# Pairing a helical minibinder with a charged, partly aromatic site

The site on this transcriptional regulator from Actinomycetes mixes two kinds of chemistry. Aromatic and aliphatic side chains offer surface to bury, but they lie among lysines, arginines and acidic residues that need water or a polar partner. A binder, here a 94-residue minibinder, has to cover the nonpolar surface without stranding the charges.

Target sequence: MTETPTSSDTGSAHGGPPMKPLTAAKKLAIYLPAAPAEFRETPLSHDAFVALQKDPPEWLRTLWREGPHPRPEVARRLGVTIAALKRNDLDRPLTSEEISRLLAAPPEWLTAERRQFAEQKGAAAADDADTGDSTPDDGPGAAAAAGR

Starting binder sequence: PSLYERVLERAFEDVGQFFVEKRGISPRAGVEFARVIQREQGITRGDVLEMIRENPTEEEQAEAVTTRLYREFYRMPEEEREGYIRIFKARSRQ

The two are predicted to dock like this:
């Protein structure tokens, strides 16, 4: 008898509140102020949260496709760290179009940050020539590069 | 299995089950499809490790990965999504 998903009920509806809109937005990787008022104002049950992901309404599909995107996604698509965004006063949500324009005509700081990030990845790969004293993944090295 | 492996496997199974339920893709093909989404959309090991760090429970960690997989799937152009669905439906019949 395989486990059915009955053990996940809250046990007490009054003791387990629905997910706050900001928490739901963070988990969905969307920028809350860009969501419809109904979503921004209404706590979301876990069941509704799961259903939303499986059959996302047009507004959610649009946010995922076009943004505005939250900081981690902006950093990833620009090829920089979140710290680099903060240093250059771009620590805000950006749309896919804004990201594309930055990549097509990068300002000097973005070109430098992208080069540094790429060099850190290249240096980390080169250091894995089987003679290194450690074989780290890219996490700590990338964060250190961001601190320039 | 490691925490990383458990979280990732659970997320692949959850997304795969969605494809079973919604598109009639076999369980094995659905898991394979979820893995293809991860690879083709550039969801790195570092991305998954950060999701693990940001979430306190294994269930929430797997949910974060699942949400990322849905987001990347729905970011694809519709024509590309339907092409993948057709491929994995065909694999389900074999």
């Amino acid at each position: 008898m395989t486990e059915t998903p009955t053990s996940s009920d809250t046990g007490s509806a009054h003791g387990g509140p629905p997910m706050k809109p900001l928490t739901a937005a963070k988990k969905l990787a969307i920028y809350l102020p860009a969501a419809p008022a109904e979503f921004r104002e209404t706590p979301l049950s876990h069941d509704a949260f799961v259903a939303l992901q499986k059959d996302p309404p047009e507004w959610l599909r649009t946010l995922w496709r076009e943004g505005p995107h939250p900081r981690p996604e902006v950093a990833r698509r620009l090829g920089v760290t979140i710290a680099a965004l903060k240093r250059n006063d771009l620590d805000r949500p950006l749309t896919s179009e804004e990201i594309s324009r930055l990549l097509a005509a990068p300002p000097e700081w973005l070109t430098a940050e992208r080069r540094q990030f790429a060099e850190q990845k290249g240096a980390a790969a080169a250091d894995d020539a089987d003679t290194g004293d450690s074989t780290p993944d890219d996490g700590p090295g990338a964060a250190a590069a961001a601190g320039r | 299995p490691s925490l990383y492996e458990r979280v990732l496997e659970r997320a692949f199974e959850d997304v795969g089950q969605f494809f079973v339920e919604k598109r009639g893709i076999s369980p094995r093909a659905g898991v394979e499809f979820a893995r293809v989404i991860q690879r083709e959309q550039g969801i790195t090991r570092g991305d998954v490790l950060e999701m693990i760090r940001e979430n306190p429970t294994e269930e929430e960690q797997a949910e974060a990965v699942t949400t990322r997989l849905y987001r990347e799937f729905y970011r694809m152009p519709e024509e590309e999504r339907e092409g993948y669905i057709r491929i994995f439906k065909a694999r389900s019949r074999q």

All structures described here are computed, and every gain, loss or lack of change is likewise an estimate rather than a measurement.

At the start, binder helix 4 supplies most of the interface. Its Glu63 meets target His46, its Thr67 and Tyr70 lie against target Gln53, and its Arg71, Tyr74 and Arg75 gather around target Trp64. From helix 1, binder Phe18 rests on target Lys54. Each trial makes substitutions in the template, meaning the best binder so far, and is judged against it.

## Charges around target Lys54 and Glu73

Trial 1 introduces D14E and E60Y, and predicted affinity increases. Binder Asp14, in helix 1, has no lasting partner, whereas Glu14 forms a salt bridge with target Lys54 as the binder repositions. The extra methylene plausibly brings the carboxylate within reach. Binder position 60, in helix 4, makes no persistent contact before or after, so the bridge is the more visible explanation, although the two effects cannot be separated. Both substitutions enter the template.

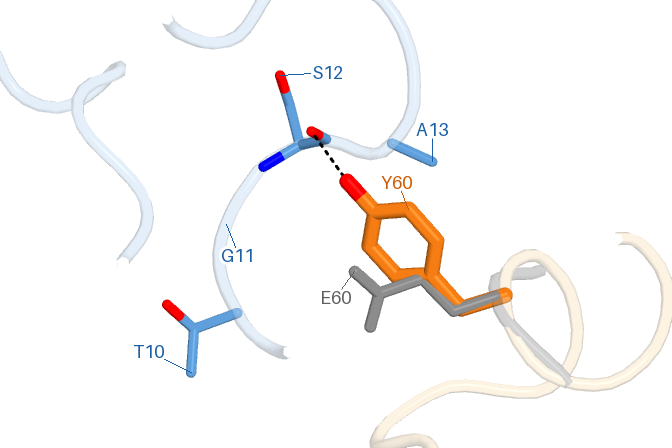
E60Y near target Thr10 to Ala13, with the old binder laid onto the new pose, the old side chain gray, the new one orange and target residues blue. Throughout, dashed lines are the polar contacts of just the one model drawn; the text goes by what most predictions agree on, which may be fewer bonds.

Trial 2 combines R68E and R71Q in helix 4, and the design ranks far lower. In the template, binder Arg71 lies against target Ala29 and Trp64 and pairs with Glu73, while both binder arginines sit near target Arg76. Relieving that repulsion looks reasonable, but the variant cannot be placed reliably on the target, leaving no new contacts to explain the loss. The template is unchanged.

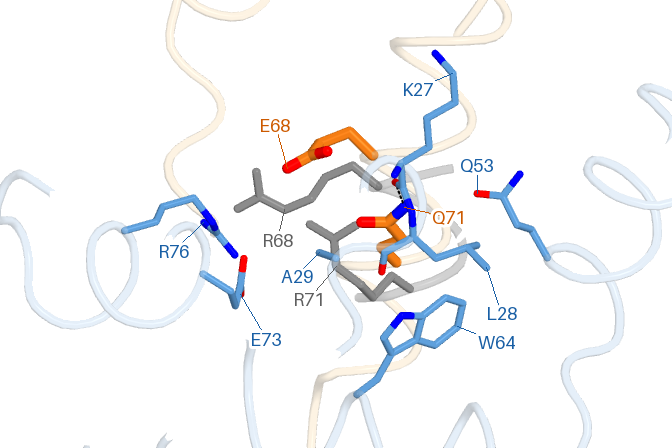
R68E and R71Q, with target residues including Ala29, Trp64, Glu73 and Arg76.

## The target helix from His46 to Lys54, and the periphery

In trial 3, L49R with E63D is predicted to be severely damaging. Binder Leu49, in helix 3, only grazes target Asp128, while binder Glu63 hydrogen-bonds to target His46. Aspartate keeps the charge but may be too short to keep that bond. This remains an inference, since the variant has no dependable binding geometry and the new arginine could also contribute. Neither substitution is kept.

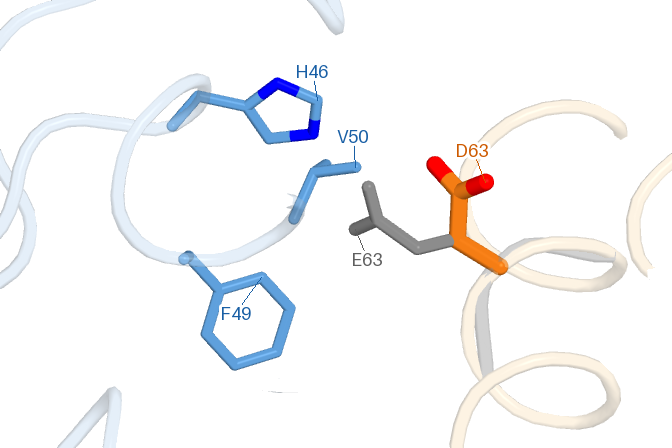
E63D beside target His46, Phe49 and Val50, with the variant laid onto the earlier design's pose.

Trial 4 makes F18L and Y70F, and predicted affinity is much lower. The binder settles differently, and its Leu18 hardly reaches target Lys54, against which Phe18 rests in the template. Binder Phe70 still lies on target Gln53 and Lys54, as the tyrosine does. Poorer cover of the lysine's aliphatic stem is a plausible cause, though the missing hydroxyl may matter too. The template keeps both original rings.

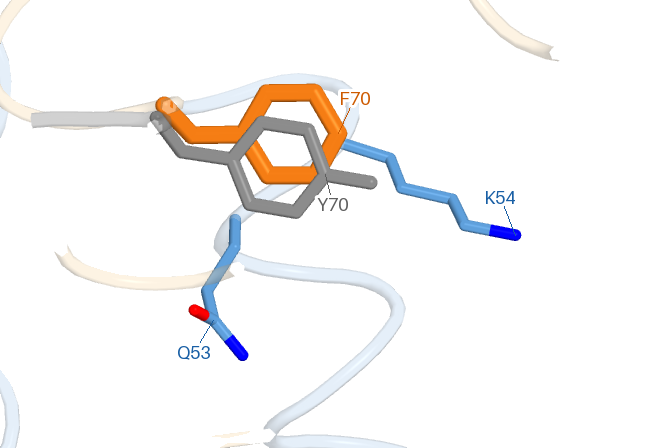
Y70F against target Gln53 and Lys54.

Y70N and R71Q, in trial 5, are predicted to be tolerated, with about the same rank. Binder Asn70 exchanges the ring's packing for a hydrogen bond to the backbone of target Gln53 and contact with Trp64. Binder Gln71 stays on target Trp64 and hydrogen-bonds to Glu73 in place of the salt bridge. In the adjusted pose, target Lys54 pairs with binder Glu21 instead of Glu14, and binder Tyr74 and Arg75 lose their hydrogen bonds to the target backbone. Gains and losses seem to cancel, and the template stands.

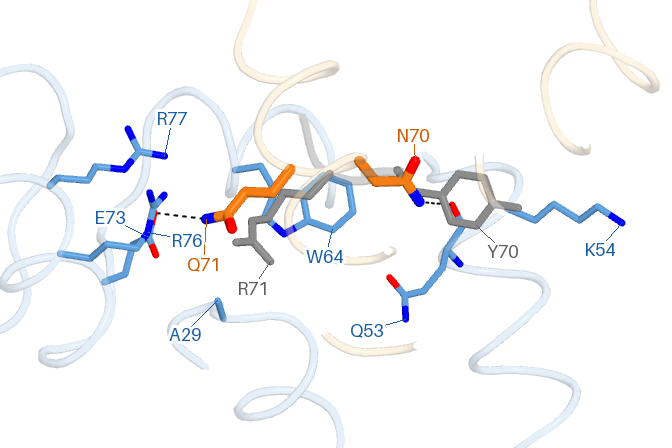
Y70N and R71Q, with target residues including Gln53, Lys54, Trp64 and Glu73.

Trial 6 pairs E63L with Y70A and is computed to be strongly unfavorable. Binder Leu63 touches target Phe49 but cannot hydrogen-bond to His46. The small binder Ala70 keeps contact with target Gln53 and loses Lys54. As the binder moves, its Glu21 again replaces Glu14 at that lysine, and its Thr67 gains a backbone hydrogen bond with target Gln53. These apparently fail to make up for the lost bond and ring, and the pair is dropped.

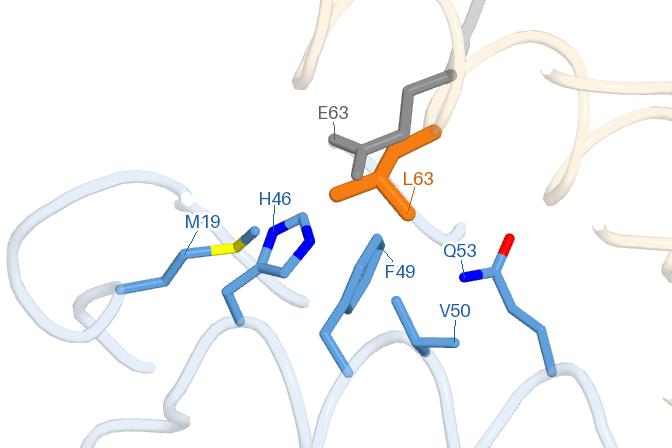
E63L among target Met19, His46, Phe49, Val50 and Gln53.

With R45A and E59K in trial 7, predicted affinity is essentially unchanged. Binder position 45, in helix 3, has no stable target contact as arginine or alanine. In helix 4, binder Glu59 merely brushes target His14, and Lys59 finds no regular partner. Both positions seem peripheral enough to accept a change of charge, even with some movement of the binder. Neither substitution is carried forward.

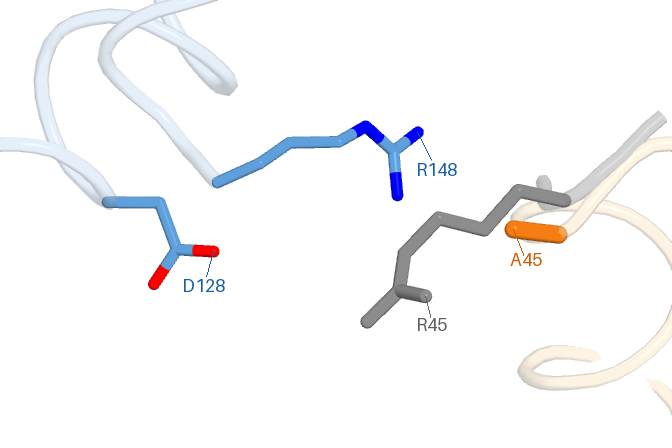
R45A with target Asp128 and Arg148.

## The surface around target Trp64

Trial 8 brings Y60V and R71L, which together are predicted to be advantageous. Binder Val60 makes glancing contact with target Lys27, where Tyr60 has no steady partner. Binder Leu71 keeps the contact with target Trp64, giving up the arginine's contact with Ala29, its bridge to Glu73 and its repulsion with Arg76. In the new pose, binder Arg68 takes over target Glu73 and binder Asp47 pairs with target Arg76, although binder Arg75 loses its backbone hydrogen bond to target Trp64. A reasonable reading is that a nonpolar residue suits the indole while neighbors handle the charges. Both substitutions join the template.

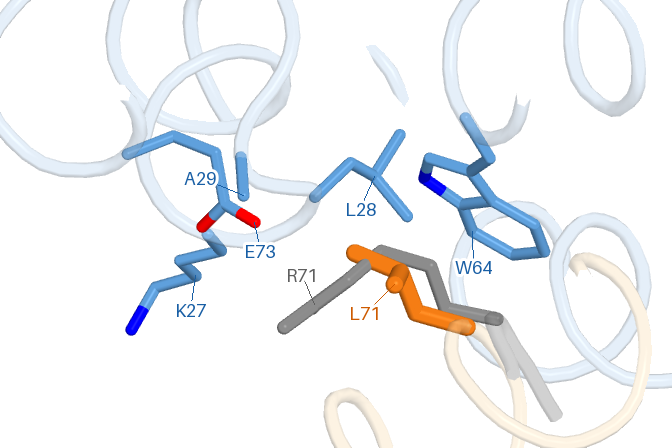
R71L with target Lys27, Leu28, Ala29, Trp64 and Glu73.

Trial 9, R45Q with L71V, ranks about level with the template. Binder Val71 lies against target Trp64 as the leucine does, suggesting some latitude in the size of an aliphatic residue here. Binder position 45 stays marginal, with arginine skimming target Asp128 and Asp138, and glutamine skimming Thr135, Pro136 and Asp138. The altered pose also brings binder Arg81 near target Arg65, without an evident net cost. The template retains Arg45 and Leu71.

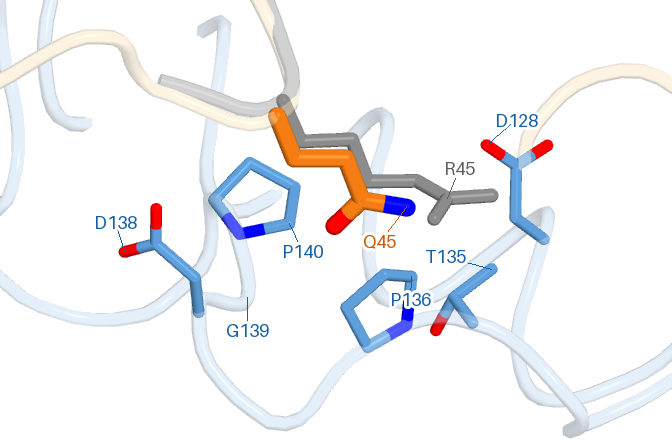
R45Q, with target residues including Asp128, Thr135, Pro136 and Asp138.

## Target His46, Gln53 and Lys54

Trial 10 makes F18Y and E63K, and predicted affinity decreases sharply. Binder Tyr18 preserves the ring contact with target Lys54. Binder Lys63 still touches target His46, but the hydrogen bond is gone, as might be expected when an acceptor gives way to a positively charged donor. The binder also moves, breaking the bridge from its Glu14 to target Lys54. The contacts point more toward position 63, without isolating it, and the template stays as it is.

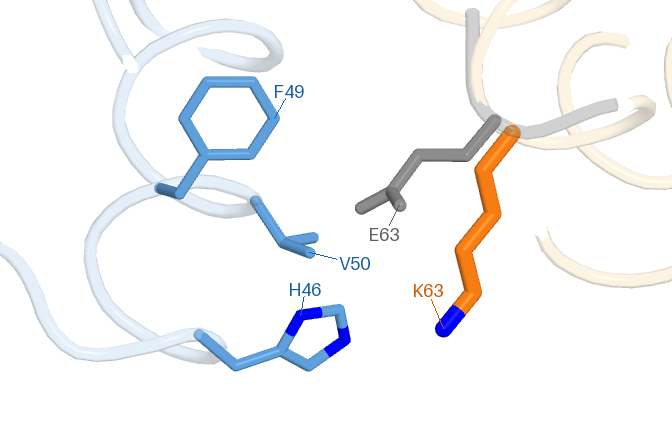
E63K beside target His46, Phe49 and Val50.

In trial 11, the combination of F18L and E63H ranks far lower. Binder His63 lies on target Val50 instead of bonding to His46, so polarity alone does not appear to replace the glutamate. Binder Leu18 does reach target Lys54 this time, but that lysine loses its interactions with binder Glu14 and Tyr70 and its backbone hydrogen bond to binder Tyr74. A new salt bridge from binder Lys22 to target Asp55 evidently does not compensate. Both substitutions are discarded.

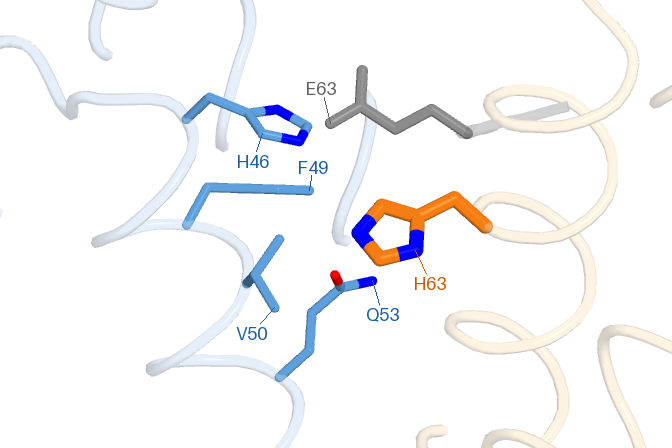
E63H with target His46, Phe49, Val50 and Gln53.

E63F and T67L, in trial 12, are computed to be highly unfavorable. Binder Phe63 rests against target Gln53 rather than His46. Binder Leu67 keeps contact with target Leu28 and reaches Trp64, but lacks the hydroxyl through which threonine bonds to Gln53. Binder Phe18 and Tyr70 also come away from target Lys54. Added hydrophobic bulk seems a poor exchange for hydrogen bonds that may hold helix 4 in register. The template is retained.

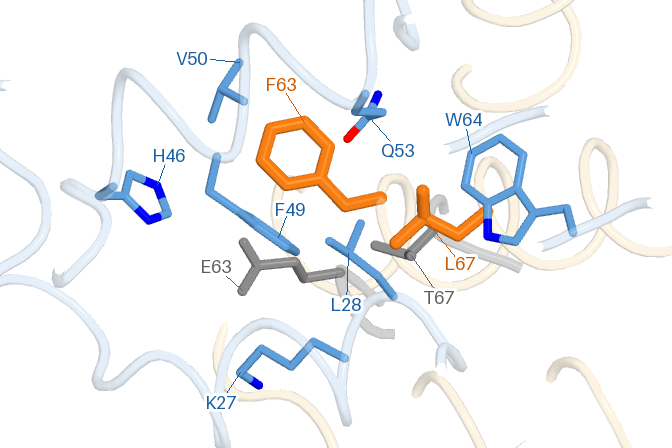
E63F and T67L, with target residues including Leu28, His46, Gln53 and Trp64.

## Along binder helix 4 and beside target Arg76

Trial 13 introduces D47Y and E72W, and predicted affinity is lower. In the template, binder Asp47 in helix 3 and Glu72 in helix 4 both form salt bridges with target Arg76. Binder Tyr47 still lies against that arginine but offers no charge, and binder Trp72 only brushes target Arg148. Binder Glu50 picks up a bridge to target Arg76 in the changed pose, which may soften the loss. The original acids stay in the template.

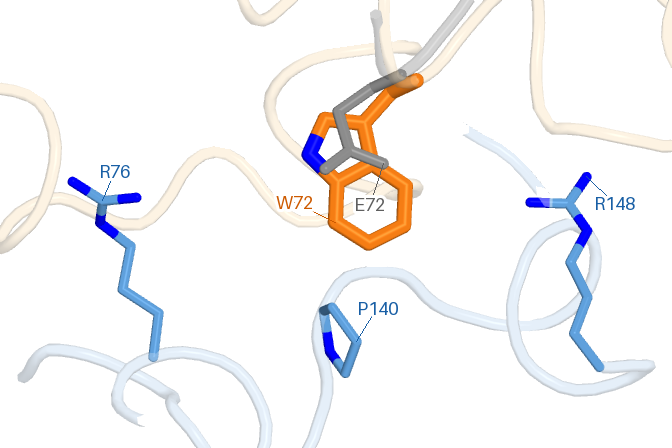
E72W with target Arg76, Pro140 and Arg148.

For trial 14, E63L with T67Y, predicted affinity decreases greatly. The substitutions remove the binder groups that hydrogen-bond to target His46 and Gln53, and put a large ring where threonine fits against target Leu28. Crowding and lost polar pairing are both possible, but the modelled placement is too uncertain to tell. Neither substitution is adopted.

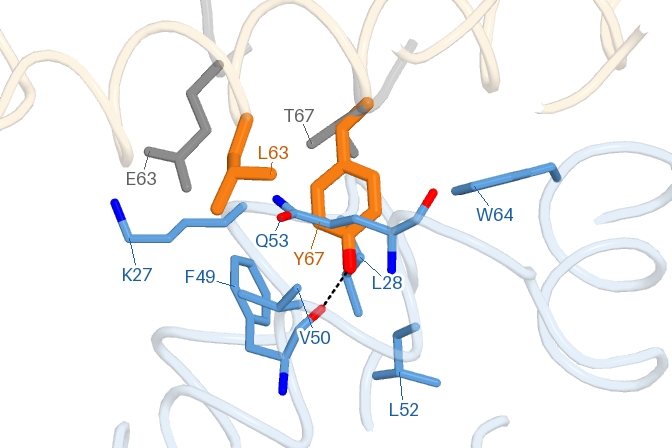
E63L and T67Y, with target residues including Leu28, Phe49, Gln53 and Trp64.

Trial 15 combines T66S and Y74R and is predicted to be very damaging. Binder Thr66 has only slight contact with target Gln53. Binder Tyr74, by contrast, nestles among target Lys54, Pro56, Arg61 and Trp64 and hydrogen-bonds to the Lys54 backbone. Arginine would remove that ring and bring positive charge toward an already basic patch. This is the likelier cause, though no trustworthy complex emerges to support it. The template is unchanged.

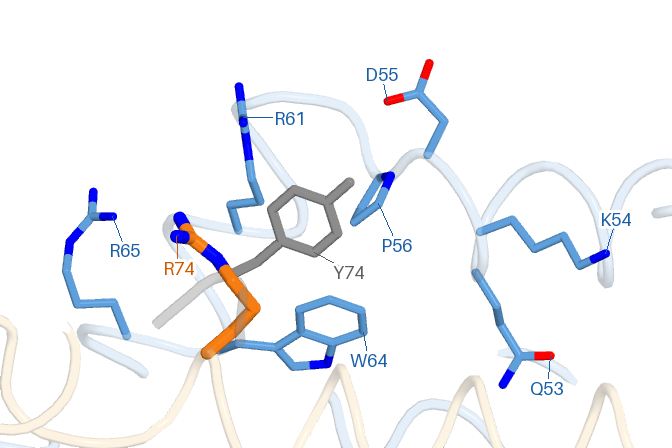
Y74R, with target residues including Lys54, Pro56, Arg61 and Trp64.

Trial 16 makes V60D and L71I, and the design ranks higher. Binder Asp60 has no persistent partner, giving up the valine's light touch on target Lys27. Binder Ile71 contacts target Leu28 as well as Trp64, whereas leucine meets only the tryptophan. With the accompanying movement, binder Arg75 regains its hydrogen bond to the backbone of target Trp64 and stops leaning on Arg77. Branching nearer the backbone may fit this surface better, though the branched valine showed no gain and Asp60 may share the credit. Both substitutions enter the template.

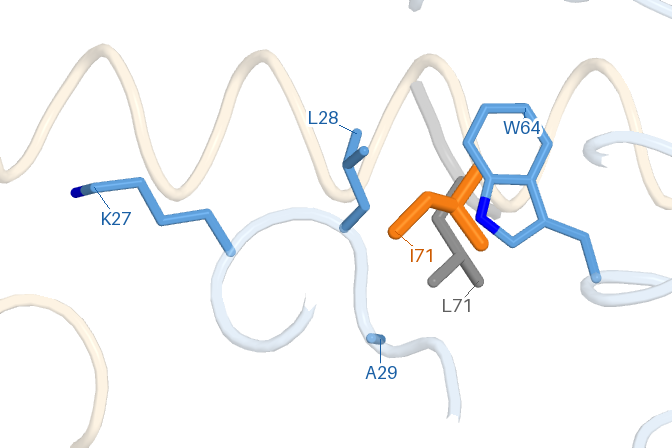
L71I with target Lys27, Leu28, Ala29 and Trp64.

In trial 17, I71W with R75E is computed to be strongly unfavorable. Tryptophan may be too large for the space that binder Ile71 fills by target Leu28 and Trp64. Glutamate at binder position 75 might complement target Arg76 and Arg77, but its side chain cannot donate the arginine's hydrogen bond to the Trp64 backbone. The variant has no reliable docking arrangement, so the cause stays open, and the template stands.

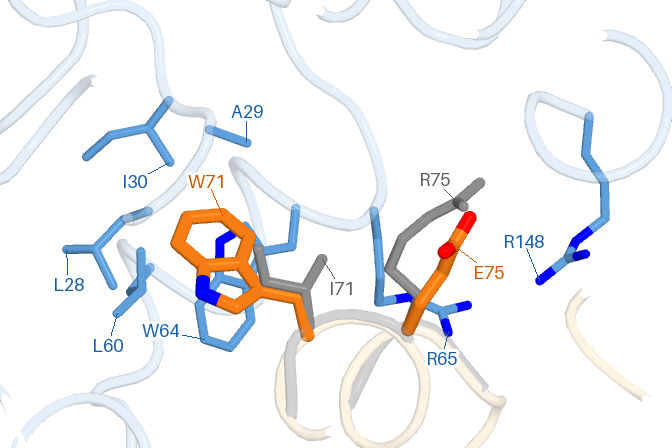
I71W and R75E near target Leu28, Ala29, Trp64 and Arg65, with the variant laid onto the earlier design's pose.

## The interface as a whole

The best design is the template from trial 16, which ranks far higher than the start. Its net substitutions are D14E, E60D and R71I, and its interface is predicted with confidence.

Final binder sequence: PSLYERVLERAFEEVGQFFVEKRGISPRAGVEFARVIQREQGITRGDVLEMIRENPTEEDQAEAVTTRLYIEFYRMPEEEREGYIRIFKARSRQ

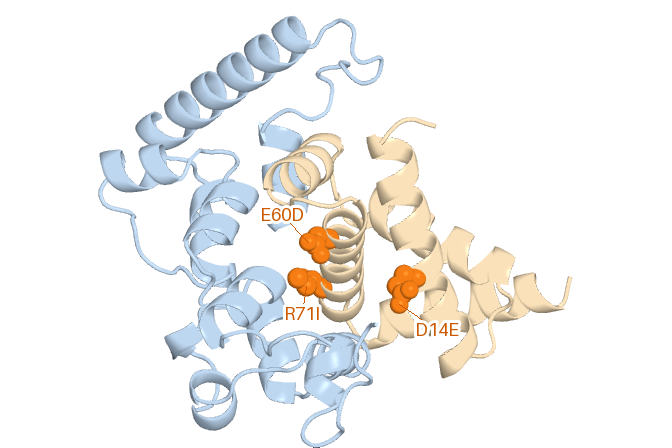
The whole final complex, with the target pale blue, the binder pale orange and side chains that differ from the start as orange spheres.

The predictions favor a binder whose helix 4 combines specific hydrogen bonds with compact nonpolar packing. They favor binder Glu63 at target His46, Thr67 at target Leu28 and Gln53, and Tyr74 and Arg75 against target Trp64 and the nearby backbone. Every design that replaces Glu63 ranks far lower, whether the replacement is shorter, basic, aliphatic or aromatic. The same holds for binder Phe18 at target Lys54, although all these replacements come with a second substitution.

At binder position 71, the predictions favor a medium-sized aliphatic residue, with isoleucine spanning target Leu28 and Trp64. Around it, they favor binder acids at 47 and 72 for target Arg76, and binder Arg68 for target Glu73. Binder position 70 accepts asparagine in at least one pairing, and positions 45, 59 and 60 look permissive. The salt bridge from binder Glu14 is not a steady feature of the final interface, so it appears secondary.

The changes to avoid, on these predictions, are those that remove the hydrogen-bonding groups at binder positions 63 and 67, put large rings at 67 or 71, strip the acids facing target Arg76, or replace binder Phe18, Tyr74 or Arg75.